# Reading an antibody's interface with a cupredoxin

The starting design is an antibody Fv that sits mainly on the loops of a cupredoxin family copper-binding protein from Rhodobacterales.

Target: MTTRRAFLAQSALGAAALAGLPRAAFAAGHQVTIQDFAFSPADLTVAAGDTVTFTNNDGAPHTATADGGAFDSGRMTRGMMSAITFETPGTYPYHCDFHPNMTGTITVT

Starting design: VH: QVQLVQSGAEVKKPGESVKVSCKASGYTSSDYDMHWVRQAPGQGLEWMGWIFVDEGYPQYNEKFKGRVTITADKSTSTAYMELSSLRSEDTAVYYCARGMHYLGYWGQGTTVTVSS VL: DIQMTQSPSSLSASVGDRVTITCKASQNIRYWLAWYQQKPGKAPKLLISSASRLQSGVPSRFSGSGSGTDFTLTISSLQPEDFATYFCQQYFDPPFTFGQGTKVEIK

Here is the predicted structure of the unmutated complex.
């Protein structure tokens, strides 16, 4: 069984140095799990510079796509993760592009 | 340009099954998502389900769950819809359509007639 | 399931008339709505996505508006080739349901 190219990581738009910022081996990241067609937690508050990792536990594909275009995880199949770094304070409502009724909000302080 | 070509018309009896094919051509790849929509004579459009082709994962309108099976063969760029336990109310034109969520490309339709 | 109700079911109008068709969703679907045109014996053709985004190759006399639950398709100056049935479809929450259609007849 051959899968298409997996998404390993994705940085949010917003001026982070995209080329190879080292990840600290012990840095705690925020997690959003996609399961049963829902983001968990649906509402998440993070600090500027923090990374949120989205993990798809569903068999269906999903995306985490900002309503205003600030970020897009792309297509995540089962087990895929997408890491997005948030540099700019603000409120970022988002949805799954395949299932627009699946929604969440990232608040960056 | 994407083209969707469906299999030909079918005449069936109640209780039988029908399998309609939809071959994508033009600029196509194995990662397209395919919808199935039907239209009874003189009636509106009814969404039956779709398949996420890369994952092989279908989702169905619950109205048809248990009777409809949607599959895809990536090597031939062909999607299939099979409807079992046919009734006269299943007489309709069956369309395949392509799009992430709104349907930009449509097949020509396959007429399925169920008569006793 | 989200129900989509179109009004009117049918209408007759003259060439050059302004035609308005409405579509009401049973719950808030924001802007996740499309409009289609279907001529007899043909597959539907996408006219408008995202409530108001006109598709490439569709004449500019077609426009869409609305958000939430109430949506409108407008044909600013009806042409003879606009004789068809028009459908809205929500794509917010599966099943992606259609309105029942509005048949536009030219007088």
């Amino acid at each position: 069984m051959t899968t298409r190219r997996a998404f390993l990581a994705q940085s949010a738009l917003g001026a982070a140095a995209l080329a190879g910022l080292p990840r600290a081996a012990f840095a705690a990241g925020h997690q959003v799990t996609i399961q049963d067609f829902a983001f968990s937690p649906a509402d998440l508050t993070v600090a500027a510079g923090d990374t949120v990792t989205f993990t798809n536990n569903d068999g269906a594909p999903h995306t985490a796509t900002a309503d205003g275009g600030a970020f897009d995880s792309g297509r995540m199949t089962r087990g895929m993760m997408s890491a997005i770094t948030f540099e700019t304070p603000g409120t970022y409502p988002y949805h799954c592009d395949f299932h627009p009724n699946m929604t969440g909000t990232i608040t960056v302080t | 340009q994407v083209q969707l070509v469906q299999s030909g018309a079918e005449v069936k009896k109640p209780g039988e099954s029908v399998k309609v094919s939809c071959k994508a051509s033009g600029y196509t790849s194995s990662d397209y998502d395919m919808h199935w929509v039907r239209q009874a004579p003189g009636q509106g459009l009814e969404w039956m389900g779709w398949i996420f082709v890369d994952e092989g994962y279908p989702q169905y309108n619950e109205k048809f769950k248990g009777r409809v099976t949607i599959t895809a063969d990536k090597s031939t760029s062909t999607a299939y819809m099979e409807l079992s336990s046919l009734r006269s109310e299943d007489t309709a034109v069956y369309y395949c359509a392509r799009g992430m969520h709104y349907l930009g490309y449509w097949g020509q339709g396959t007429t399925v007639t169920v008569s006793s | 399931d989200i129900q989509m109700t179109q009004s009117p079911s049918s209408l007759s109008a003259s060439v050059g008339d302004r035609v308005t068709i409405t579509c009401k969703a049973s719950q808030n679907i924001r802007y996740w709505l499309a409009w289609y045109q279907q001529k007899p014996g043909k597959a539907p053709k996408l006219l408008i996505s995202s409530a108001s985004r006109l598709q490439s190759g569709v004449p500019s006399r077609f426009s869409g508006s609305g958000s939430g639950t109430d949506f409108t398709l407008t044909i600013s100056s009806l042409q003879p080739e606009d004789f068809a049935t028009y459908f809205c479809q929500q794509y917010f929450d599966p099943p992606f349901t259609f309105g029942q259609g509005t048949k536009v007849e030219i007088k």

Numbering runs sequentially along each chain. The heavy chain covers the target's Pro61, Phe98 and His99 and pairs acidic side chains with its Arg75. The light chain meets target Asp67, His95, Pro100 and Asn101. Every structure, gain, loss and tie here is a computational estimate, not a measurement. Each variant is built on, and compared with, the baseline, the best design so far.

## CDR-H2 and the first loop of each chain

Heavy-chain Asp54 only grazes target Arg75. Which way, if any, does changing it to Glu move predicted binding? Upward, and Glu54 joins the baseline. It still only grazes Arg75, so the contacts do not explain the gain.

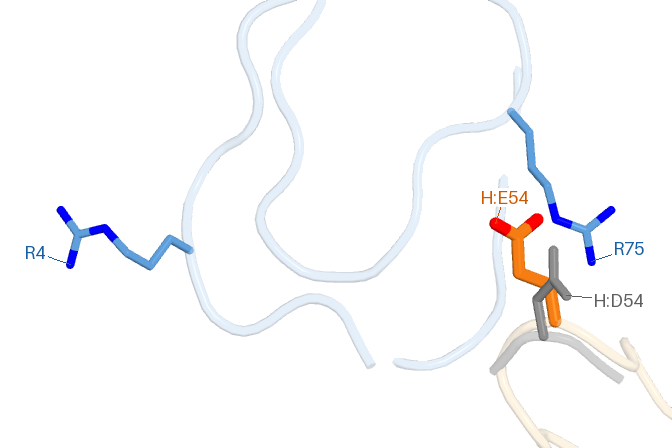
Heavy-chain Asp54 to Glu beside target Arg4 and Arg75, with the old side chain gray, the new one orange and target residues blue. The close-ups each come from a single predicted structure, whose polar contacts are dashed; the text follows the consensus of the predictions, so the two can differ.

Heavy-chain Tyr57 lies against target Gly59 and Ala60. Is the Tyr57 to His variant predicted to be better, worse or tied? Far worse, with no reliable placement on the target. A smaller, more polar ring probably covers this flat patch poorly.

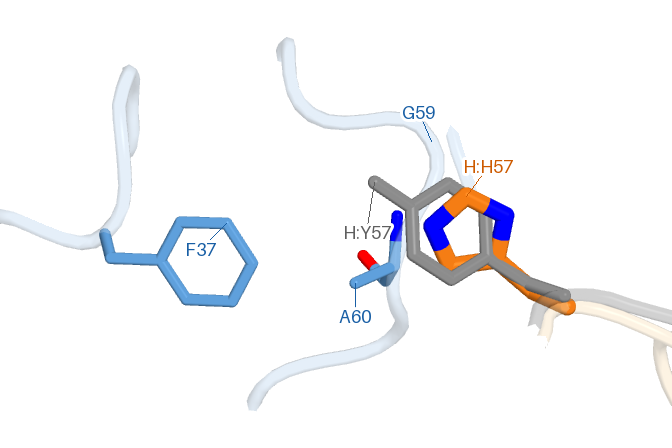
Heavy-chain Tyr57 to His, overlaid on the baseline pose near target Phe37, Gly59 and Ala60.

Light-chain Arg30 forms a salt bridge with target Asp67. What direction does modelled binding take with Arg30 to Lys? No clear one, so Arg stays. Lys only brushes target Asp67 and Thr103, while heavy-chain Tyr57 gains contact with target Phe37. The bridge seems dispensable.

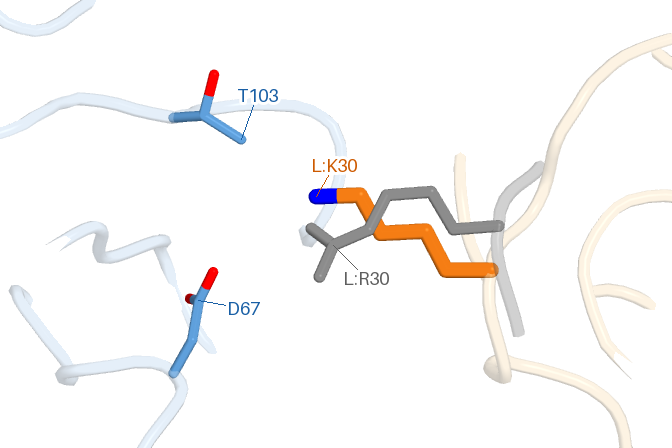
Light-chain Arg30 to Lys near target Asp67 and Thr103.

Heavy-chain Tyr32 has no steady hold on the target. Does Tyr32 to Asn help or harm predicted binding? Neither, really, and Tyr stays. Asn makes no lasting contact either, which suggests that the position contributes little.

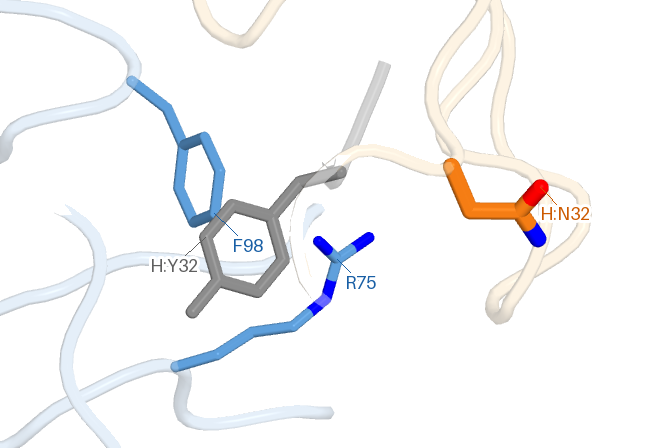
Heavy-chain Tyr32 to Asn, with target Arg75 and Phe98.

## CDR-H2 and CDR-L3

Heavy-chain Glu55 bridges to target Arg75 and rests against Pro61 and Thr77. Light-chain Phe92 lies on target Pro100 and Asn101, with a backbone-to-backbone hydrogen bond to the latter. Would a variant with Glu55 to Trp, Phe92 to Tyr and heavy-chain Tyr57 to Phe, over target Gly59 and Ala60, outcompete the baseline? No, it is predicted to lose badly, and its pose is uncertain. Trading an acid for a bulky ring is a plausible cause, but no change is isolated.

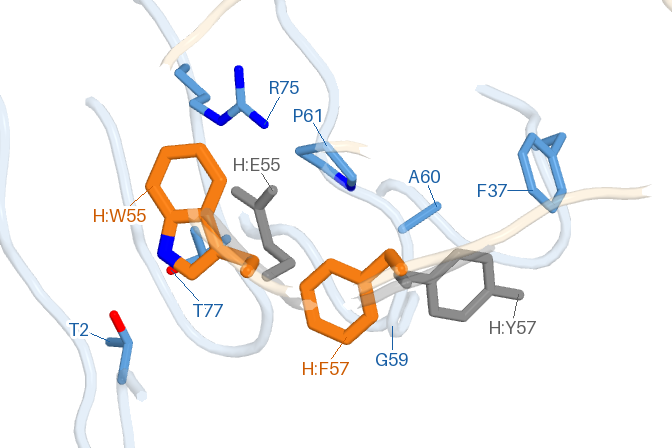
Heavy-chain Glu55 to Trp and Tyr57 to Phe, overlaid on the baseline pose with target Thr2, Phe37, Gly59, Ala60, Pro61, Arg75 and Thr77.

Heavy-chain Phe52 nestles against target Pro61, Phe98 and His99. Which way does Phe52 to Leu move computed binding? Sharply downward, leaving no dependable pose. Leu is hydrophobic too, so the site probably needs the size and flat shape of Phe.

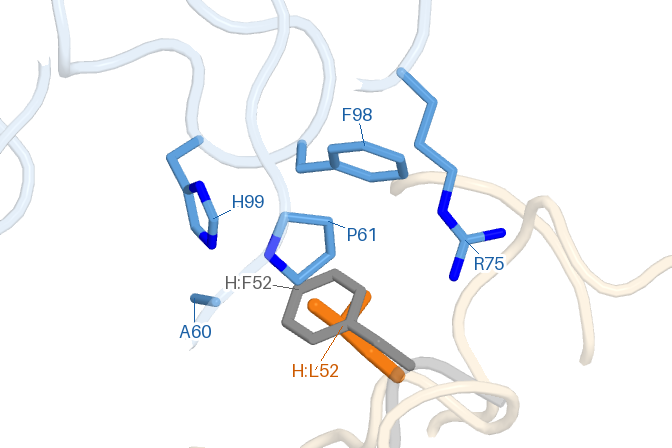
Heavy-chain Phe52 to Leu among target Ala60, Pro61, Arg75, Phe98 and His99.

The next variant combines heavy-chain Tyr32 to Ala, off the interface, heavy-chain Val53 to Leu, at the fringe of target Arg75, and light-chain Phe92 to Leu, on target Pro100 and Asn101. Is the prediction better, worse or a tie? Worse. Leu92 keeps the packing and backbone bond, while Ala32 and Leu53 make no steady contact. So little shifts that the cause remains unclear.

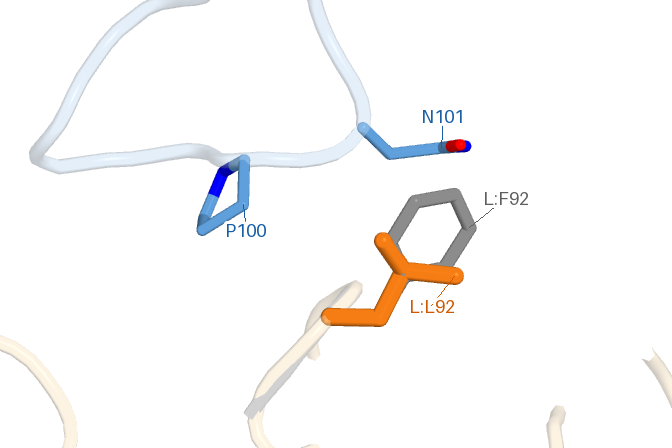
Light-chain Phe92 to Leu beside target Pro100 and Asn101.

What direction does predicted binding take when heavy-chain Glu55 alone, the neighbor of target Pro61, Arg75 and Thr77, becomes Tyr? It deteriorates greatly, and no convincing pose emerges. A neutral ring cannot form the salt bridge and may also crowd the site.

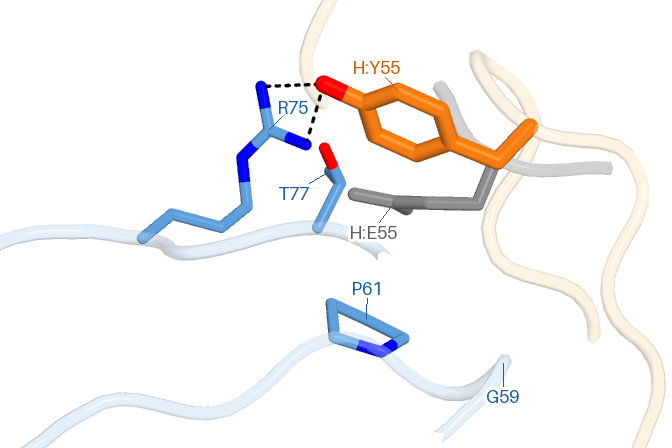
Heavy-chain Glu55 to Tyr near target Gly59, Pro61, Arg75 and Thr77.

Does enlarging heavy-chain Phe52 to Trp, against target Pro61, Phe98 and His99, help or harm? The prediction is that it harms, heavily. Trp keeps Pro61 and Phe98 but loses His99, although heavy-chain His101 gains contact with Phe98. With both Leu and Trp faring badly, a close fit appears to matter more than bulk.

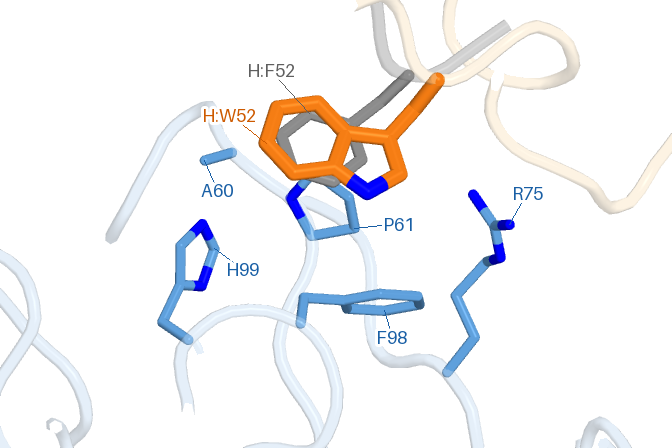
Heavy-chain Phe52 to Trp among target Ala60, Pro61, Arg75, Phe98 and His99.

## Around target Arg75, Pro100 and Asn101

In the current baseline, heavy-chain Asp33 only skims target Phe98. Light-chain Trp32 covers target His95 and Pro100, and light-chain Asp93 touches and hydrogen-bonds to target Asn101. Would Asp33 to Lys, Trp32 to Tyr and Asp93 to Gln together beat the baseline? No, they are expected to fall far behind, with no trustworthy pose. Lys may repel target Arg75 and Tyr offers less surface than Trp, but the effects cannot be separated.

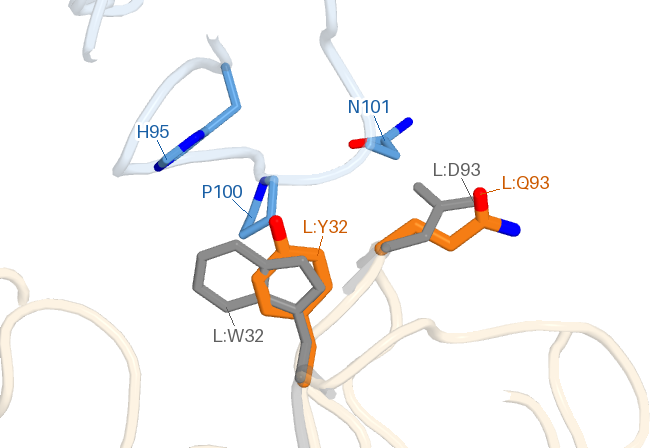
Light-chain Trp32 to Tyr and Asp93 to Gln, overlaid on the baseline pose near target His95, Pro100 and Asn101.

Which way does modelled binding move if light-chain Phe92, lying on target Pro100 and Asn101, becomes Asn? Downward. The backbone bond and packing with Asn101 survive, and heavy-chain Tyr57 picks up target Phe37, but the contact with Pro100 goes. A small polar side chain probably cannot replace a ring against proline.

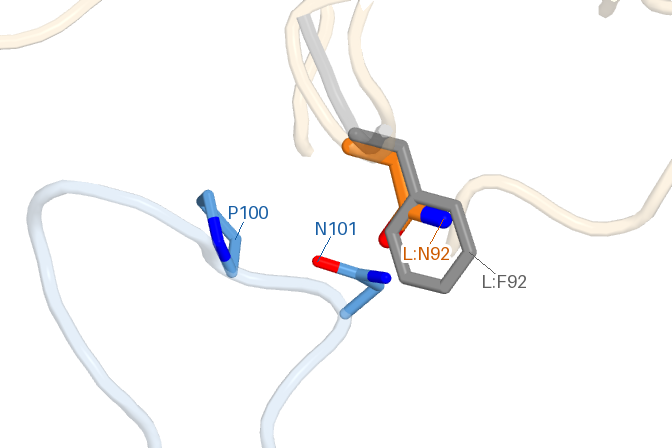
Light-chain Phe92 to Asn beside target Pro100 and Asn101.

Is lengthening heavy-chain Asp33, which skims target Phe98, to Glu predicted to be better, worse or a tie? A tie, so Asp stays. Glu forms a salt bridge with target Arg75, and the backbone of heavy-chain Ser30 hydrogen-bonds to it too. Arg75 already pairs with heavy-chain Glu55, so further partners may add little.

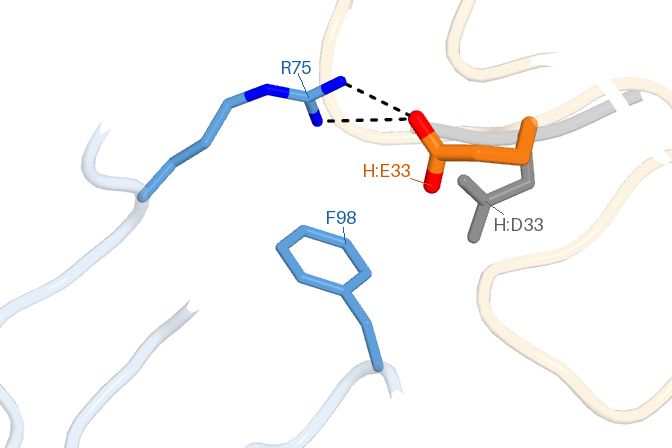
Heavy-chain Asp33 to Glu near target Arg75 and Phe98.

Another variant takes heavy-chain Glu55, the partner of target Arg75, to Gly, heavy-chain Tyr57, on target Gly59 and Ala60, to Phe, and light-chain Tyr91, grazing target Pro100, to Ser. Where does computed binding go? Far down. Phe57 and Ser91 keep those contacts, but Gly55 holds nothing steadily and heavy-chain Phe52 loses target His99. Removing Glu55 is the likeliest cause, since Tyr alone there also fares badly.

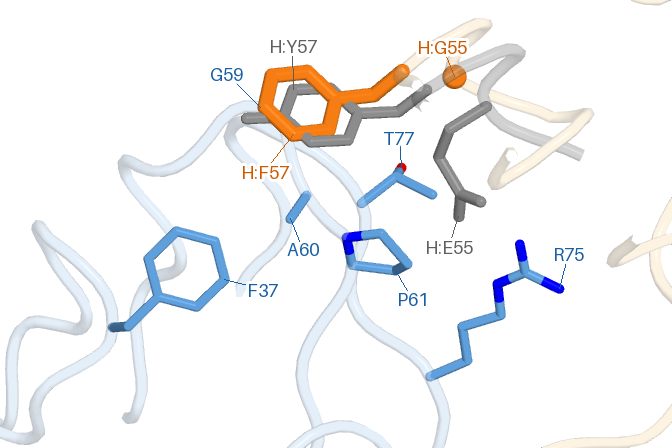
Heavy-chain Tyr57 to Phe and Glu55 to Gly, with target Phe37, Gly59, Ala60, Pro61, Arg75 and Thr77.

## The third loops and neighboring positions

Heavy-chain Met100 rests on target Asp97 and Phe98, heavy-chain His101 hydrogen-bonds to the Asp97 backbone, and light-chain Asp93 hydrogen-bonds to target Asn101. Do Met100 to Ile, His101 to Thr and Asp93 to Gln together help or harm? They are predicted to help, and all enter the baseline. Ile keeps the contacts of Met, Thr settles against Phe98, Gln touches Asn101, and light-chain Pro94 now meets target His99. Both hydrogen bonds vanish, so snugger packing may be the reason, though no single change can be credited.

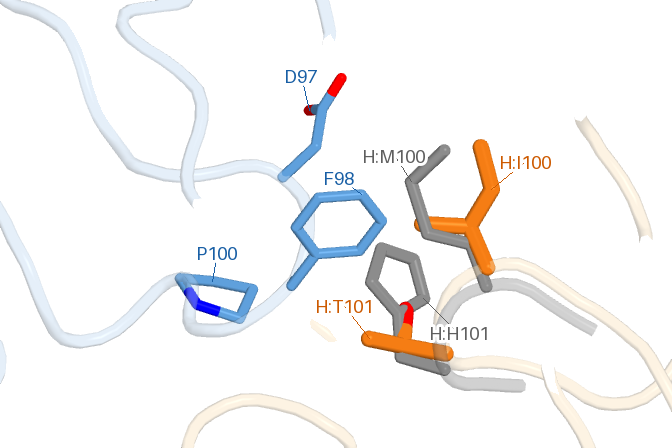
Heavy-chain Met100 to Ile and His101 to Thr near target Asp97, Phe98 and Pro100.

Would changing light-chain Pro94, now against target His99, to Leu outcompete this baseline? Plausibly yes: predicted binding improves, and Leu94 is kept. It touches His99 only lightly, so direct contact does not account for the gain. Removing proline may let the loop settle differently.

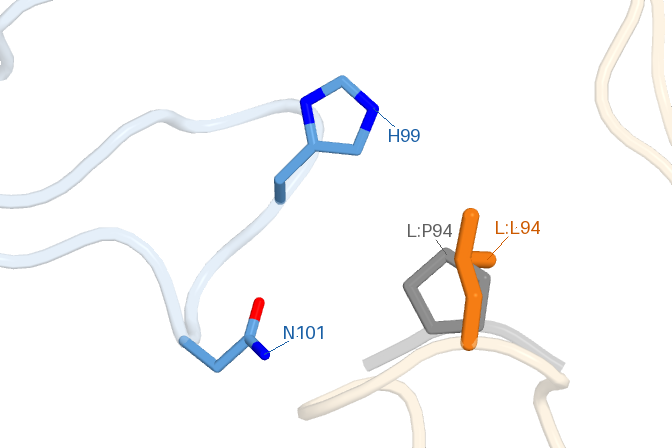
Light-chain Pro94 to Leu near target His99 and Asn101.

Heavy-chain Asp33 bridges to target Arg75 in this baseline, while light-chain Tyr91 and Phe96 brush target Pro100 and Phe98, respectively. Which way do Asp33 to Glu, Tyr91 to Leu and Phe96 to Gly move predicted binding? Steeply downward. Glu33 keeps the bridge and meets Phe98, Leu91 still brushes Pro100, and Gly96 loses touch. Hydrogen bonds appear from the heavy-chain Asp31 backbone to Arg75 and from light-chain Gln93 to target Asn101, but heavy-chain Ile100 loses target Asp97 and Thr101 loses Phe98. Glu33 alone ties on an earlier baseline, so the light-chain rings may be supporting CDR-H3.

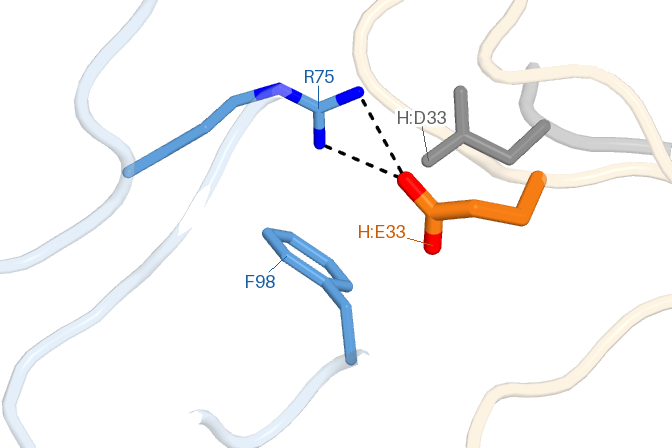
Heavy-chain Asp33 to Glu beside target Arg75 and Phe98.

Heavy-chain Tyr57 now spans target Phe37, Gly59 and Ala60. Is Tyr57 to Leu predicted to be better, worse or tied? Worse. Leu reaches only Ala60, and heavy-chain Phe52 loses target His99. As with His, the replacement is probably too small for the patch.

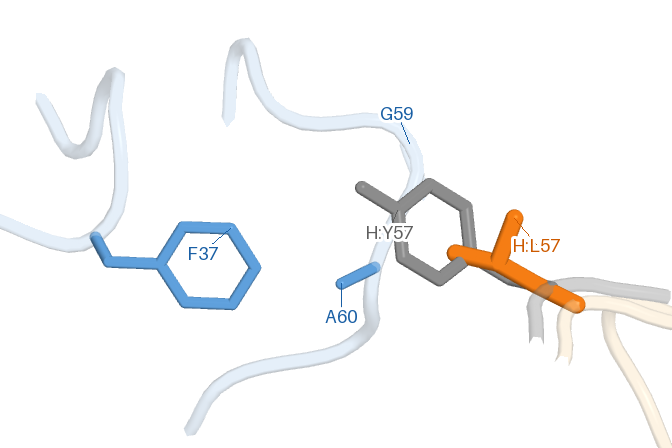
Heavy-chain Tyr57 to Leu near target Phe37, Gly59 and Ala60.

## What the target asks of a binder

The best design carries heavy-chain Glu54, Ile100 and Thr101 with light-chain Gln93 and Leu94. It is predicted to bind far better than the start, with a confidently modelled interface.

Final design: VH: QVQLVQSGAEVKKPGESVKVSCKASGYTSSDYDMHWVRQAPGQGLEWMGWIFVEEGYPQYNEKFKGRVTITADKSTSTAYMELSSLRSEDTAVYYCARGITYLGYWGQGTTVTVSS VL: DIQMTQSPSSLSASVGDRVTITCKASQNIRYWLAWYQQKPGKAPKLLISSASRLQSGVPSRFSGSGSGTDFTLTISSLQPEDFATYFCQQYFQLPFTFGQGTKVEIK

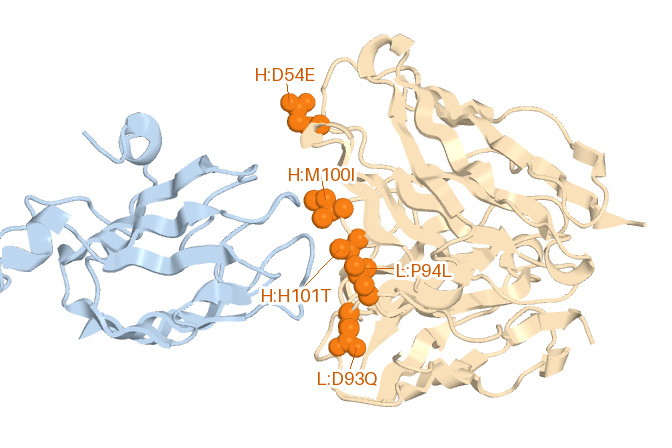
The final complex, with the target pale blue, the binder pale orange and the side chains that differ from the start as orange spheres.

The predictions favor closely fitted rings: heavy-chain Phe52 against target Pro61, Phe98 and His99, heavy-chain Tyr57 across target Phe37, Gly59 and Ala60, and light-chain Phe92 on target Pro100. They also favor acids facing target Arg75, above all heavy-chain Glu55, joined in this design by Asp31 and Asp33.

Around target Asp97 to Asn101, they prefer heavy-chain Ile100 and Thr101 with light-chain Gln93, as a set, and Leu over Pro at light-chain 94. Heavy-chain Trp50 and Gln59 and light-chain Trp32 also line the interface, but are never changed singly.

The predictions argue against resizing heavy-chain Phe52, shrinking heavy-chain Tyr57 or light-chain Phe92, removing the charge of heavy-chain Glu55, or stripping out light-chain Tyr91 and Phe96 together. An extra salt bridge or hydrogen bond is not, by itself, a sign of better predicted binding.